# Mutating a minibinder against a Dermacoccus DUF6318 family protein

Target, a DUF6318 family protein from Dermacoccus: MAPSDMSRIASGNGSTSTSKGTKSSAVSTSLSAPADRFAIPEAAKAHTHEGAKAFVKFYWQTLNALDRAPQEGVLPRFGASDCESCRLQEKAGKKLVAEGARIESKNARYSNFQVRKDSTPDSVIVTFVQEDDGSTRIEANGARKVLPPVNLAVAARADWNGAEWKLGASGADERP

Starting binder: MPRKPDAKITVEHKGETYTFYLYRYEDYFYAVYETSDGSYANRYRSSDSEVVFLFYHEGRFKMLTVDEKTLTAKLKDLN

All structures and binding outcomes here are computer predictions of the interface, not measurements.

## Round 1: Position 42

The first mutation is N to M at position 42, a binder strand site that rests against target A172. The result is a predicted gain, and the variant becomes the working design.

M42 lies along target S170, G171 and A172, where its longer, nonpolar side chain probably covers the small residues more fully. The binder also shifts, bringing its Y30 to target E174 and its Y44 to target L88 while giving up some other contacts, so the benefit may not be purely local.

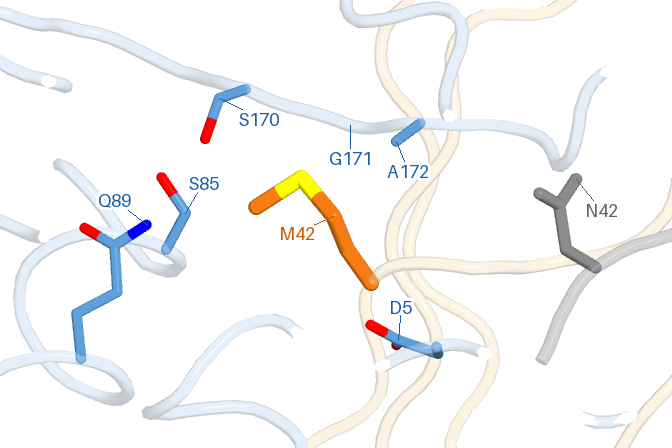
N to M at position 42, with the old binder laid onto the new pose, the old side chain gray, the new one orange, and target S170, G171 and A172 blue. Each close-up shows one of several predicted models, with close polar atoms joined by dashes; the text counts only contacts that most of the models share.

## Round 2: Positions 27, 43 and 79

This round combines D to N at position 27, R to M at position 43 and N to R at position 79. Binder D27 and R43 form salt bridges with target K145 and D5, respectively, and binder N79 has a backbone hydrogen bond to target R157.

The predicted loss is large, and the working design stands. No reliable binding arrangement emerges. Removing charge pairs while placing a positive charge near target R157 may be responsible, but the effects cannot be separated.

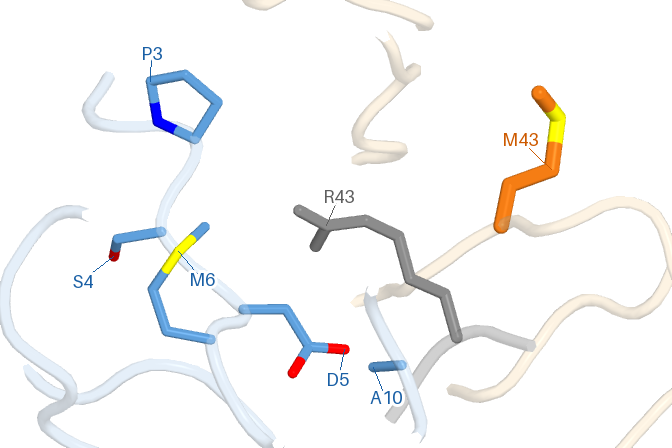
R to M at position 43, laid onto the earlier pose, with target P3, S4, D5, M6 and A10.

## Round 3: Positions 2, 43 and 56

The mutations are P to I at position 2, R to L at position 43 and Y to Q at position 56. Binder P2 touches target M1, binder R43 pairs with target D5, and binder Y56 lies against target R116, I125 and A155, hydrogen bonding to the arginine.

This variant is a far poorer predicted binder and is dropped. It cannot be placed on the target with confidence. Polar glutamine may cover target I125 and A155 poorly, although the other mutations could contribute.

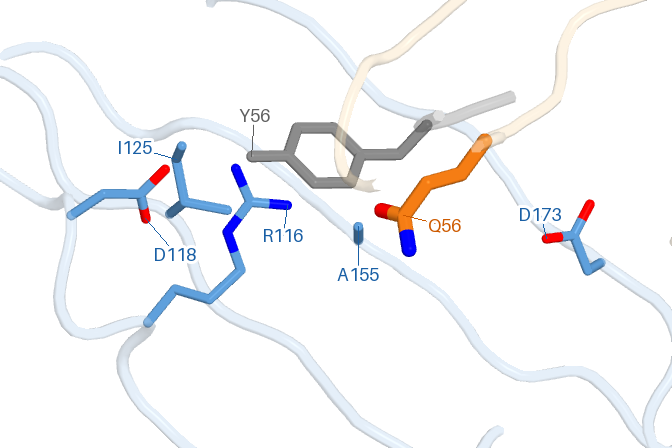
Y to Q at position 56, with target R116, D118, I125 and A155.

## Round 4: Positions 44 and 47

Y to F at position 44 accompanies S to E at position 47. Binder Y44, on a strand, contacts target A10, L88 and Q89 and hydrogen bonds to the glutamine, while the binder's loop residue S47 grazes target K91. The pair is expected to hurt and is not kept.

F44 retains target A10 and L88 but loses Q89, and E47 settles against target K91. Hydrogen bonds from binder Y30 and S46 also disappear. The missing tyrosine hydroxyl is a plausible cause, though it is not tested alone.

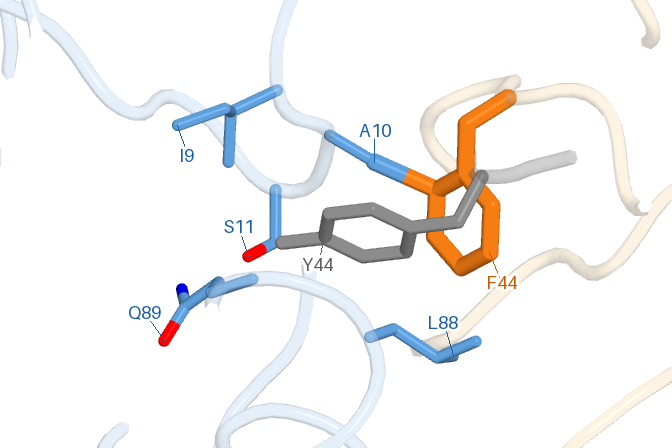
Y to F at position 44, with target A10, L88 and Q89.

## Round 5: Position 27

D to K at position 27 reverses the charge of a binder loop residue that pairs with target K145. A predicted loss follows, so D27 stays.

K27 only brushes target M1, and the binder shifts, separating its M42 from target G171 and its Y44 from target L88. Replacing attraction to target K145 with repulsion probably unsettles the fit.

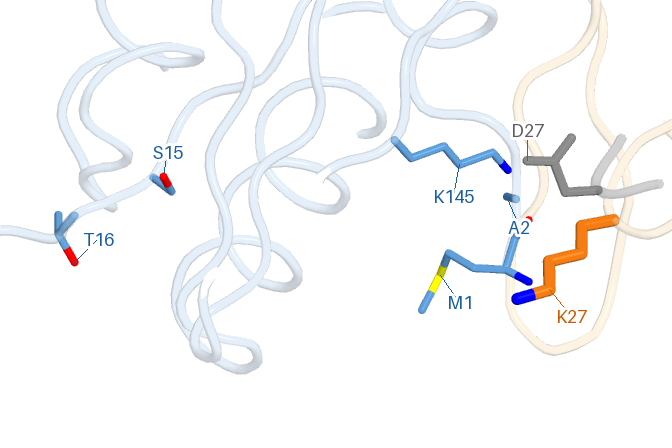
D to K at position 27, with target M1 and K145.

## Round 6: Position 43

R to Y at position 43 replaces the strand residue that forms a salt bridge with target D5. Predicted binding is essentially unchanged, and the working design keeps R43.

In a shifted pose, Y43 leans on target R8 and makes a backbone hydrogen bond with target A10. Either the new contacts compensate or the salt bridge contributes little.

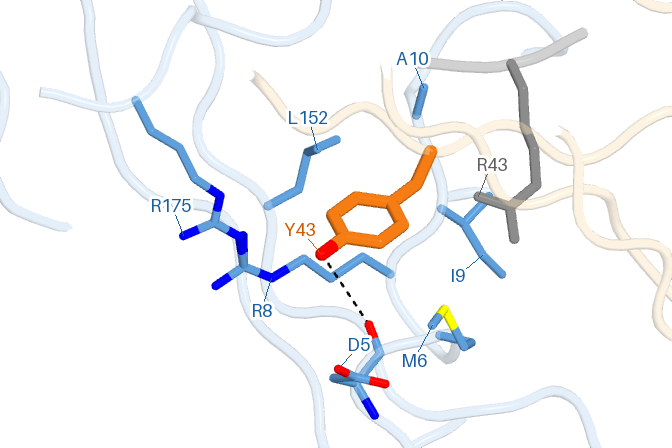
R to Y at position 43, with the old binder laid onto the new pose, near target D5, R8 and A10.

## Round 7: Positions 40 and 46

Two loop mutations come together: Y to P at position 40 and S to E at position 46. Binder Y40 skims target A172 and D173, and binder S46 has a backbone hydrogen bond to target K91. The variant is a better predicted binder, and both mutations enter the working design.

E46 keeps that bond and adds salt bridges to R87 and K91 on the target helix. P40 makes only light contact, but binder Y56 gains backbone hydrogen bonds with target A172 and E174. Charge pairing is an attractive explanation, though proline's stiffening of the loop may also matter.

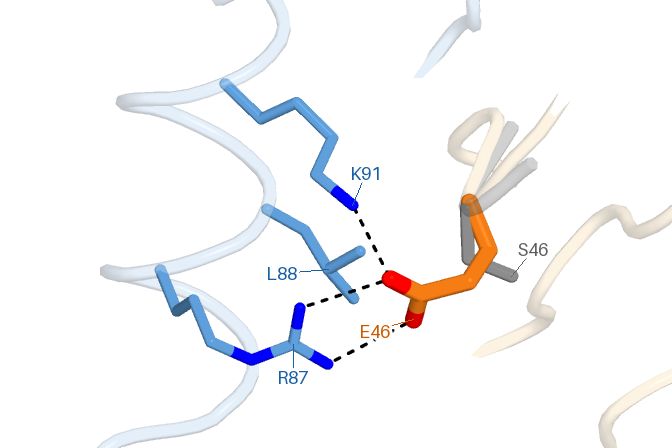
S to E at position 46, with target R87, L88 and K91.

## Round 8: Position 45

R to N at position 45 shortens a strand residue in glancing contact with target T16, L88 and K91. The prediction hardly moves, and the mutation is set aside.

N45 is similarly peripheral, near target N13, L88 and K91, which suggests that this side chain carries little of the interface. A new hydrogen bond between binder Y56 and target D118 brings no evident benefit.

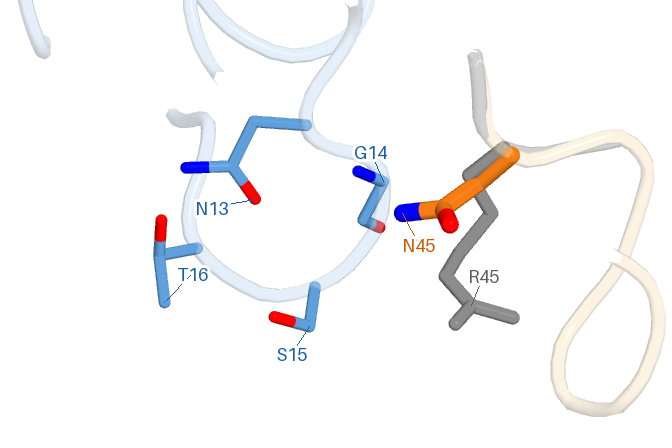
R to N at position 45, with target N13, G14, S15 and T16.

## Round 9: Positions 33 and 63

This round pairs Y to I at position 33 with M to N at position 63. Binder Y33 has no lasting target contact, whereas binder M63 rests on target E84. There is neither a predicted gain nor a loss, and the working design is retained.

I33 remains off the interface, and N63 hydrogen bonds to target E84. A polar contact appears to substitute about evenly for the earlier packing.

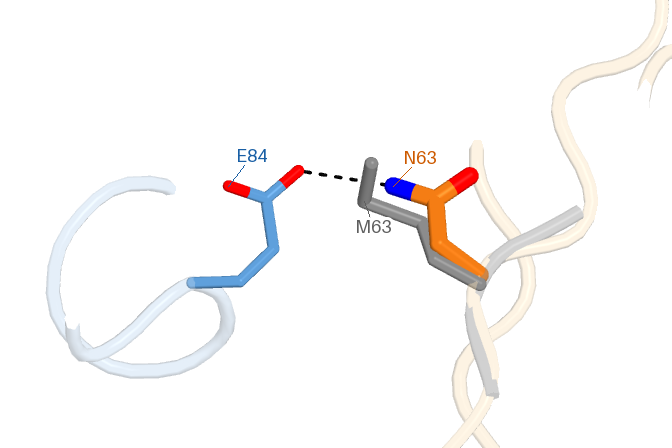
M to N at position 63, with target E84.

## Round 10: Position 56

The mutation is Y to E at position 56. The tyrosine ring covers target R116, I125 and A155, while its backbone bonds to target A172 and E174. The change is expected to hurt severely and is rejected.

The variant has no dependable docked structure. Glutamate probably fails because it puts a charge against nonpolar target I125 and A155, close to the acidic D118 and D173. This also supports a role for position 56 in round 3.

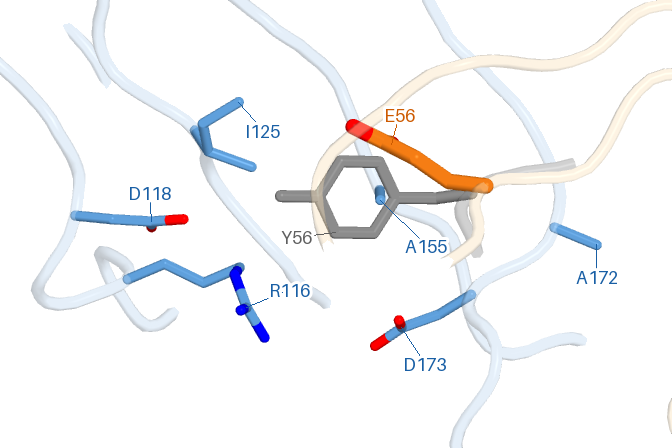
Y to E at position 56, laid onto the earlier pose, with target R116, D118, I125, A155 and D173.

## Round 11: Position 40

P to I at position 40 alters a loop residue that lightly touches target S4, L152 and A172. The variant is a comparable predicted binder, and P40 remains.

I40 makes no persistent contact, and binder Y56 loses its backbone bond to target E174. Neither that bond nor proline's rigidity seems essential.

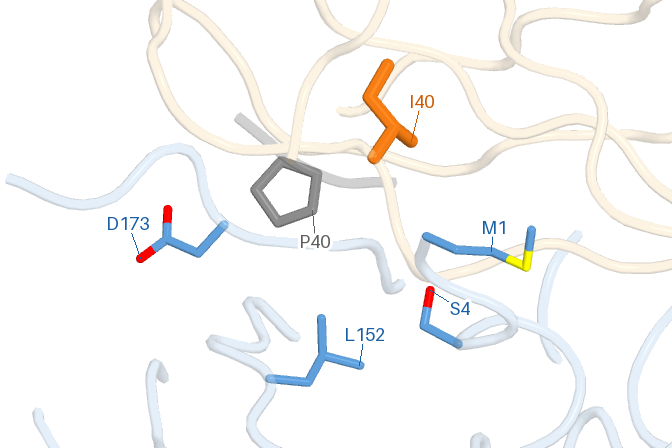
P to I at position 40, with target M1, S4, L152 and D173.

## Round 12: Position 43

R to S at position 43 trims an arginine that now only grazes target D5, N13 and G14. Predicted binding stays level, so the mutation is not carried forward.

The pose shifts, leaving S43 in faint contact with target G12. Since both tyrosine and serine are tolerated, losing this arginine is unlikely by itself to explain rounds 2 and 3.

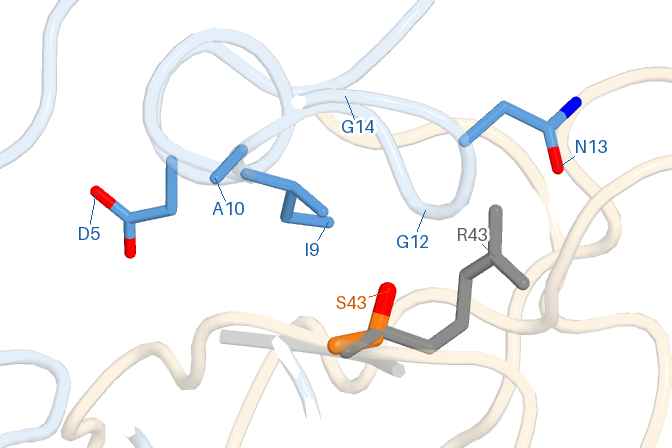
R to S at position 43, with target D5, G12, N13 and G14.

## Round 13: Positions 54 and 56

L to F at position 54 and Y to L at position 56 fall on the same binder strand. L54 contacts target S85 and L88, and Y56 contacts target R116, I125 and A155. Together they are expected neither to help nor to hurt, and the working design is unchanged.

F54 additionally reaches target E84, while L56 meets target R116, A155 and E174 but loses I125. Both keep their backbone bonds to target A172. Leucine apparently preserves enough nonpolar surface at position 56, although opposing effects of the two mutations could cancel.

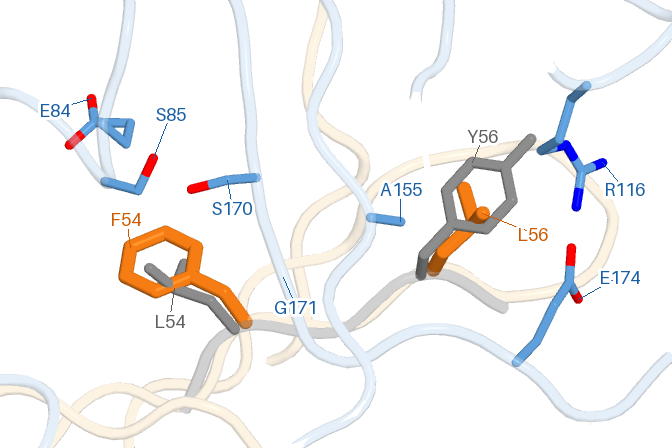
Y to L at position 56 and L to F at position 54, with target E84, S85, R116, A155 and E174.

## Round 14: Position 55

F to W at position 55 enlarges a strand residue lying against target A172. The predicted effect is neutral, and F55 is retained.

W55 touches the same alanine, so the larger ring seems to find nothing more to cover. Elsewhere, binder R45 gains a salt bridge to target D5, and binder Y56 loses contact with target R116.

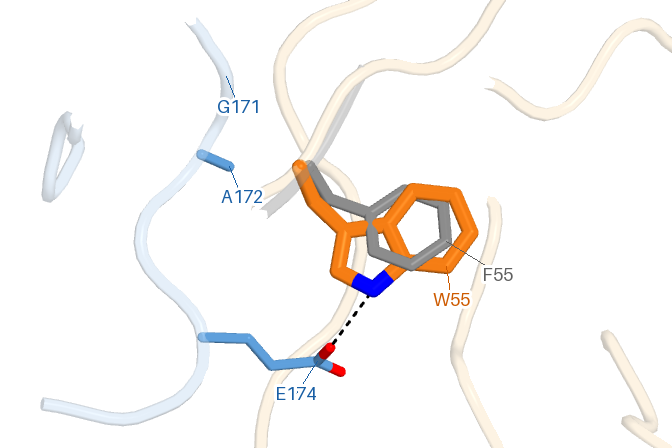
F to W at position 55, with target G171, A172 and E174.

## Round 15: Positions 44, 52 and 61

The mutations are Y to S at position 44, V to L at position 52 and F to L at position 61. Binder Y44 and V52 both contact target L88, and the tyrosine also bonds to target Q89. Binder F61 sits among target I125, A155, A156, R157, A169 and S170.

The combination brings a large predicted loss and is discarded. No convincing complex forms in the prediction. Removing aromatic rings from both the helix and sheet contacts probably strips away important packing, but no single mutation can be blamed.

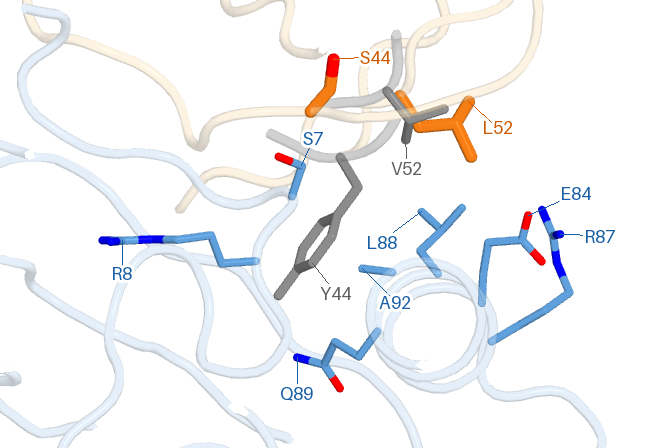
Y to S at position 44 and V to L at position 52, with target E84, R87, L88 and Q89.

## Round 16: Position 79

N to E at position 79 changes the binder's last residue, which hydrogen bonds to target D82 and has a backbone bond to target R157. Expected binding is about the same, and N79 stays.

E79 keeps only a slight touch on target R157. As the pose shifts, backbone bonds to target E174 and A172 pass from binder Y56 to binder S39 and A41, an exchange that may offset the lost contacts.

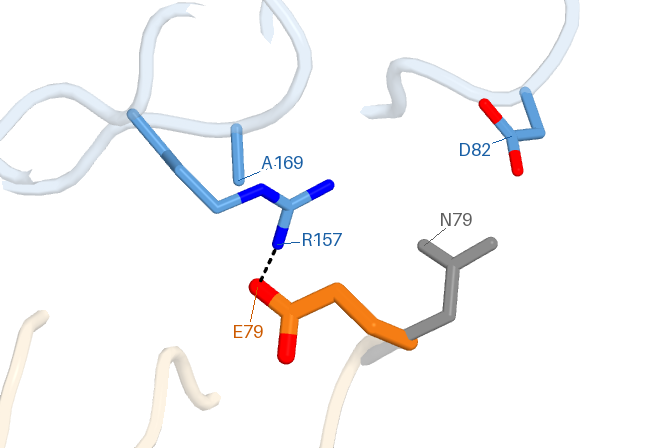
N to E at position 79, with target D82, R157 and A169.

## Round 17: Positions 34, 41 and 54

This round combines E to K at position 34, A to L at position 41 and L to F at position 54. Binder E34 has no stable target contact, binder A41 skims target A172, and binder L54 lies against target S85 and L88. The set is expected to help and joins the working design.

F54 extends to target E84 and keeps its backbone bond with target A172, while K34 and L41 add no direct contacts. Binder Y25 now meets target P148, and binder M42 reaches target V154. Broader packing may explain the gain, but F54 also appears in the neutral round 13 and cannot take sole credit.

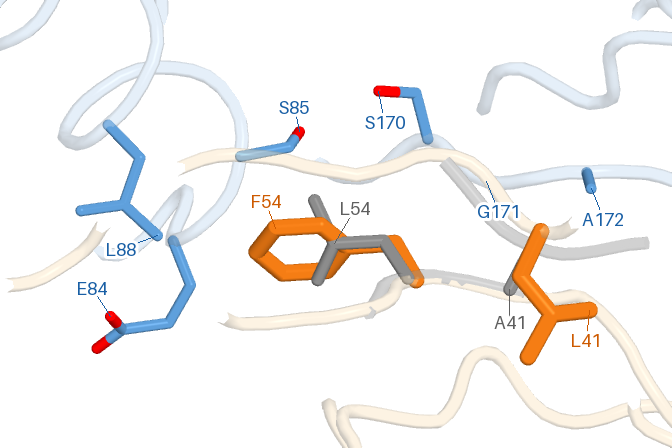
L to F at position 54 and A to L at position 41, with target E84, S85, L88 and A172.

## Round 18: Positions 40, 43 and 61

The mutations are P to G at position 40, R to Q at position 43 and F to Y at position 61. Binder P40 brushes target S4, M6, L152 and A172, and binder R43 rests on target S7. Binder F61 occupies the patch formed by target I125, A155, A156, R157, A169 and S170.

The variant is a much poorer predicted binder and is not adopted. Its placement on the target is unresolved. Because positions 40 and 43 tolerate other substitutions, the added hydroxyl at position 61 is a likely suspect in this largely nonpolar site, although glycine could also loosen the loop.

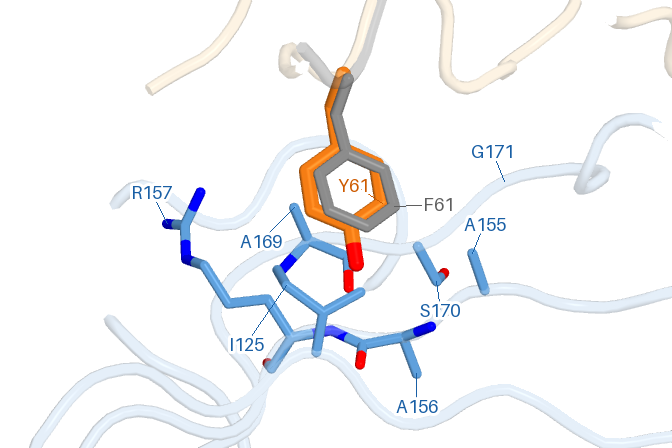
F to Y at position 61, laid onto the earlier pose, with target I125, A155, A156, R157, A169 and S170.

## The final design

The best design is the one from round 17, a far better predicted binder than the start. It carries M42 from round 1, P40 and E46 from round 7, and K34, L41 and F54 from round 17.

Final binder: MPRKPDAKITVEHKGETYTFYLYRYEDYFYAVYKTSDGSPLMRYRESDSEVVFFFYHEGRFKMLTVDEKTLTAKLKDLN

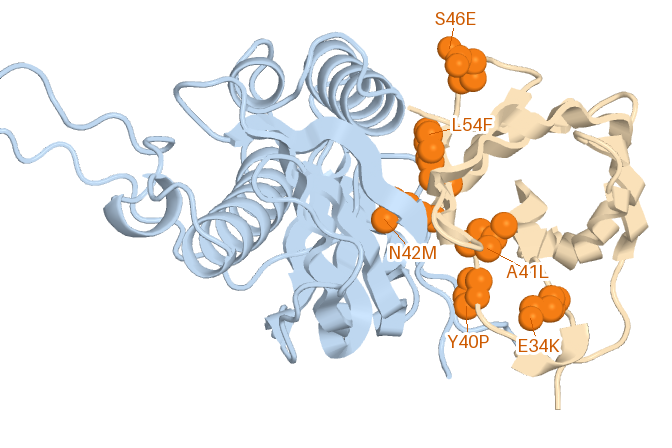
The final complex, with the target pale blue, the binder pale orange and side chains that differ from the start as orange spheres.

## What this target wants from a binder

The predictions favor a binder strand that pairs its backbone with target A172, here through positions 54 and 56, with hydrophobic side chains around it. On the target's sheet, they favor methionine at binder position 42, tyrosine or possibly leucine at 56, and phenylalanine at 61. On the target's helix, they favor binder V52 and leucine or phenylalanine at 54 against target L88, binder Y44 bonding to target Q89, and glutamate at 46 facing target R87 and K91. An acidic loop at binder positions 26 and 27 suits target K145. Binder positions 40, 43, 45, 55 and 79 tolerate the single substitutions tried.

The predictions argue most directly against an acidic residue at binder position 56 and a positive charge at 27. They also discourage replacing binder Y44 or F61, even conservatively, although that evidence comes only from combined mutations.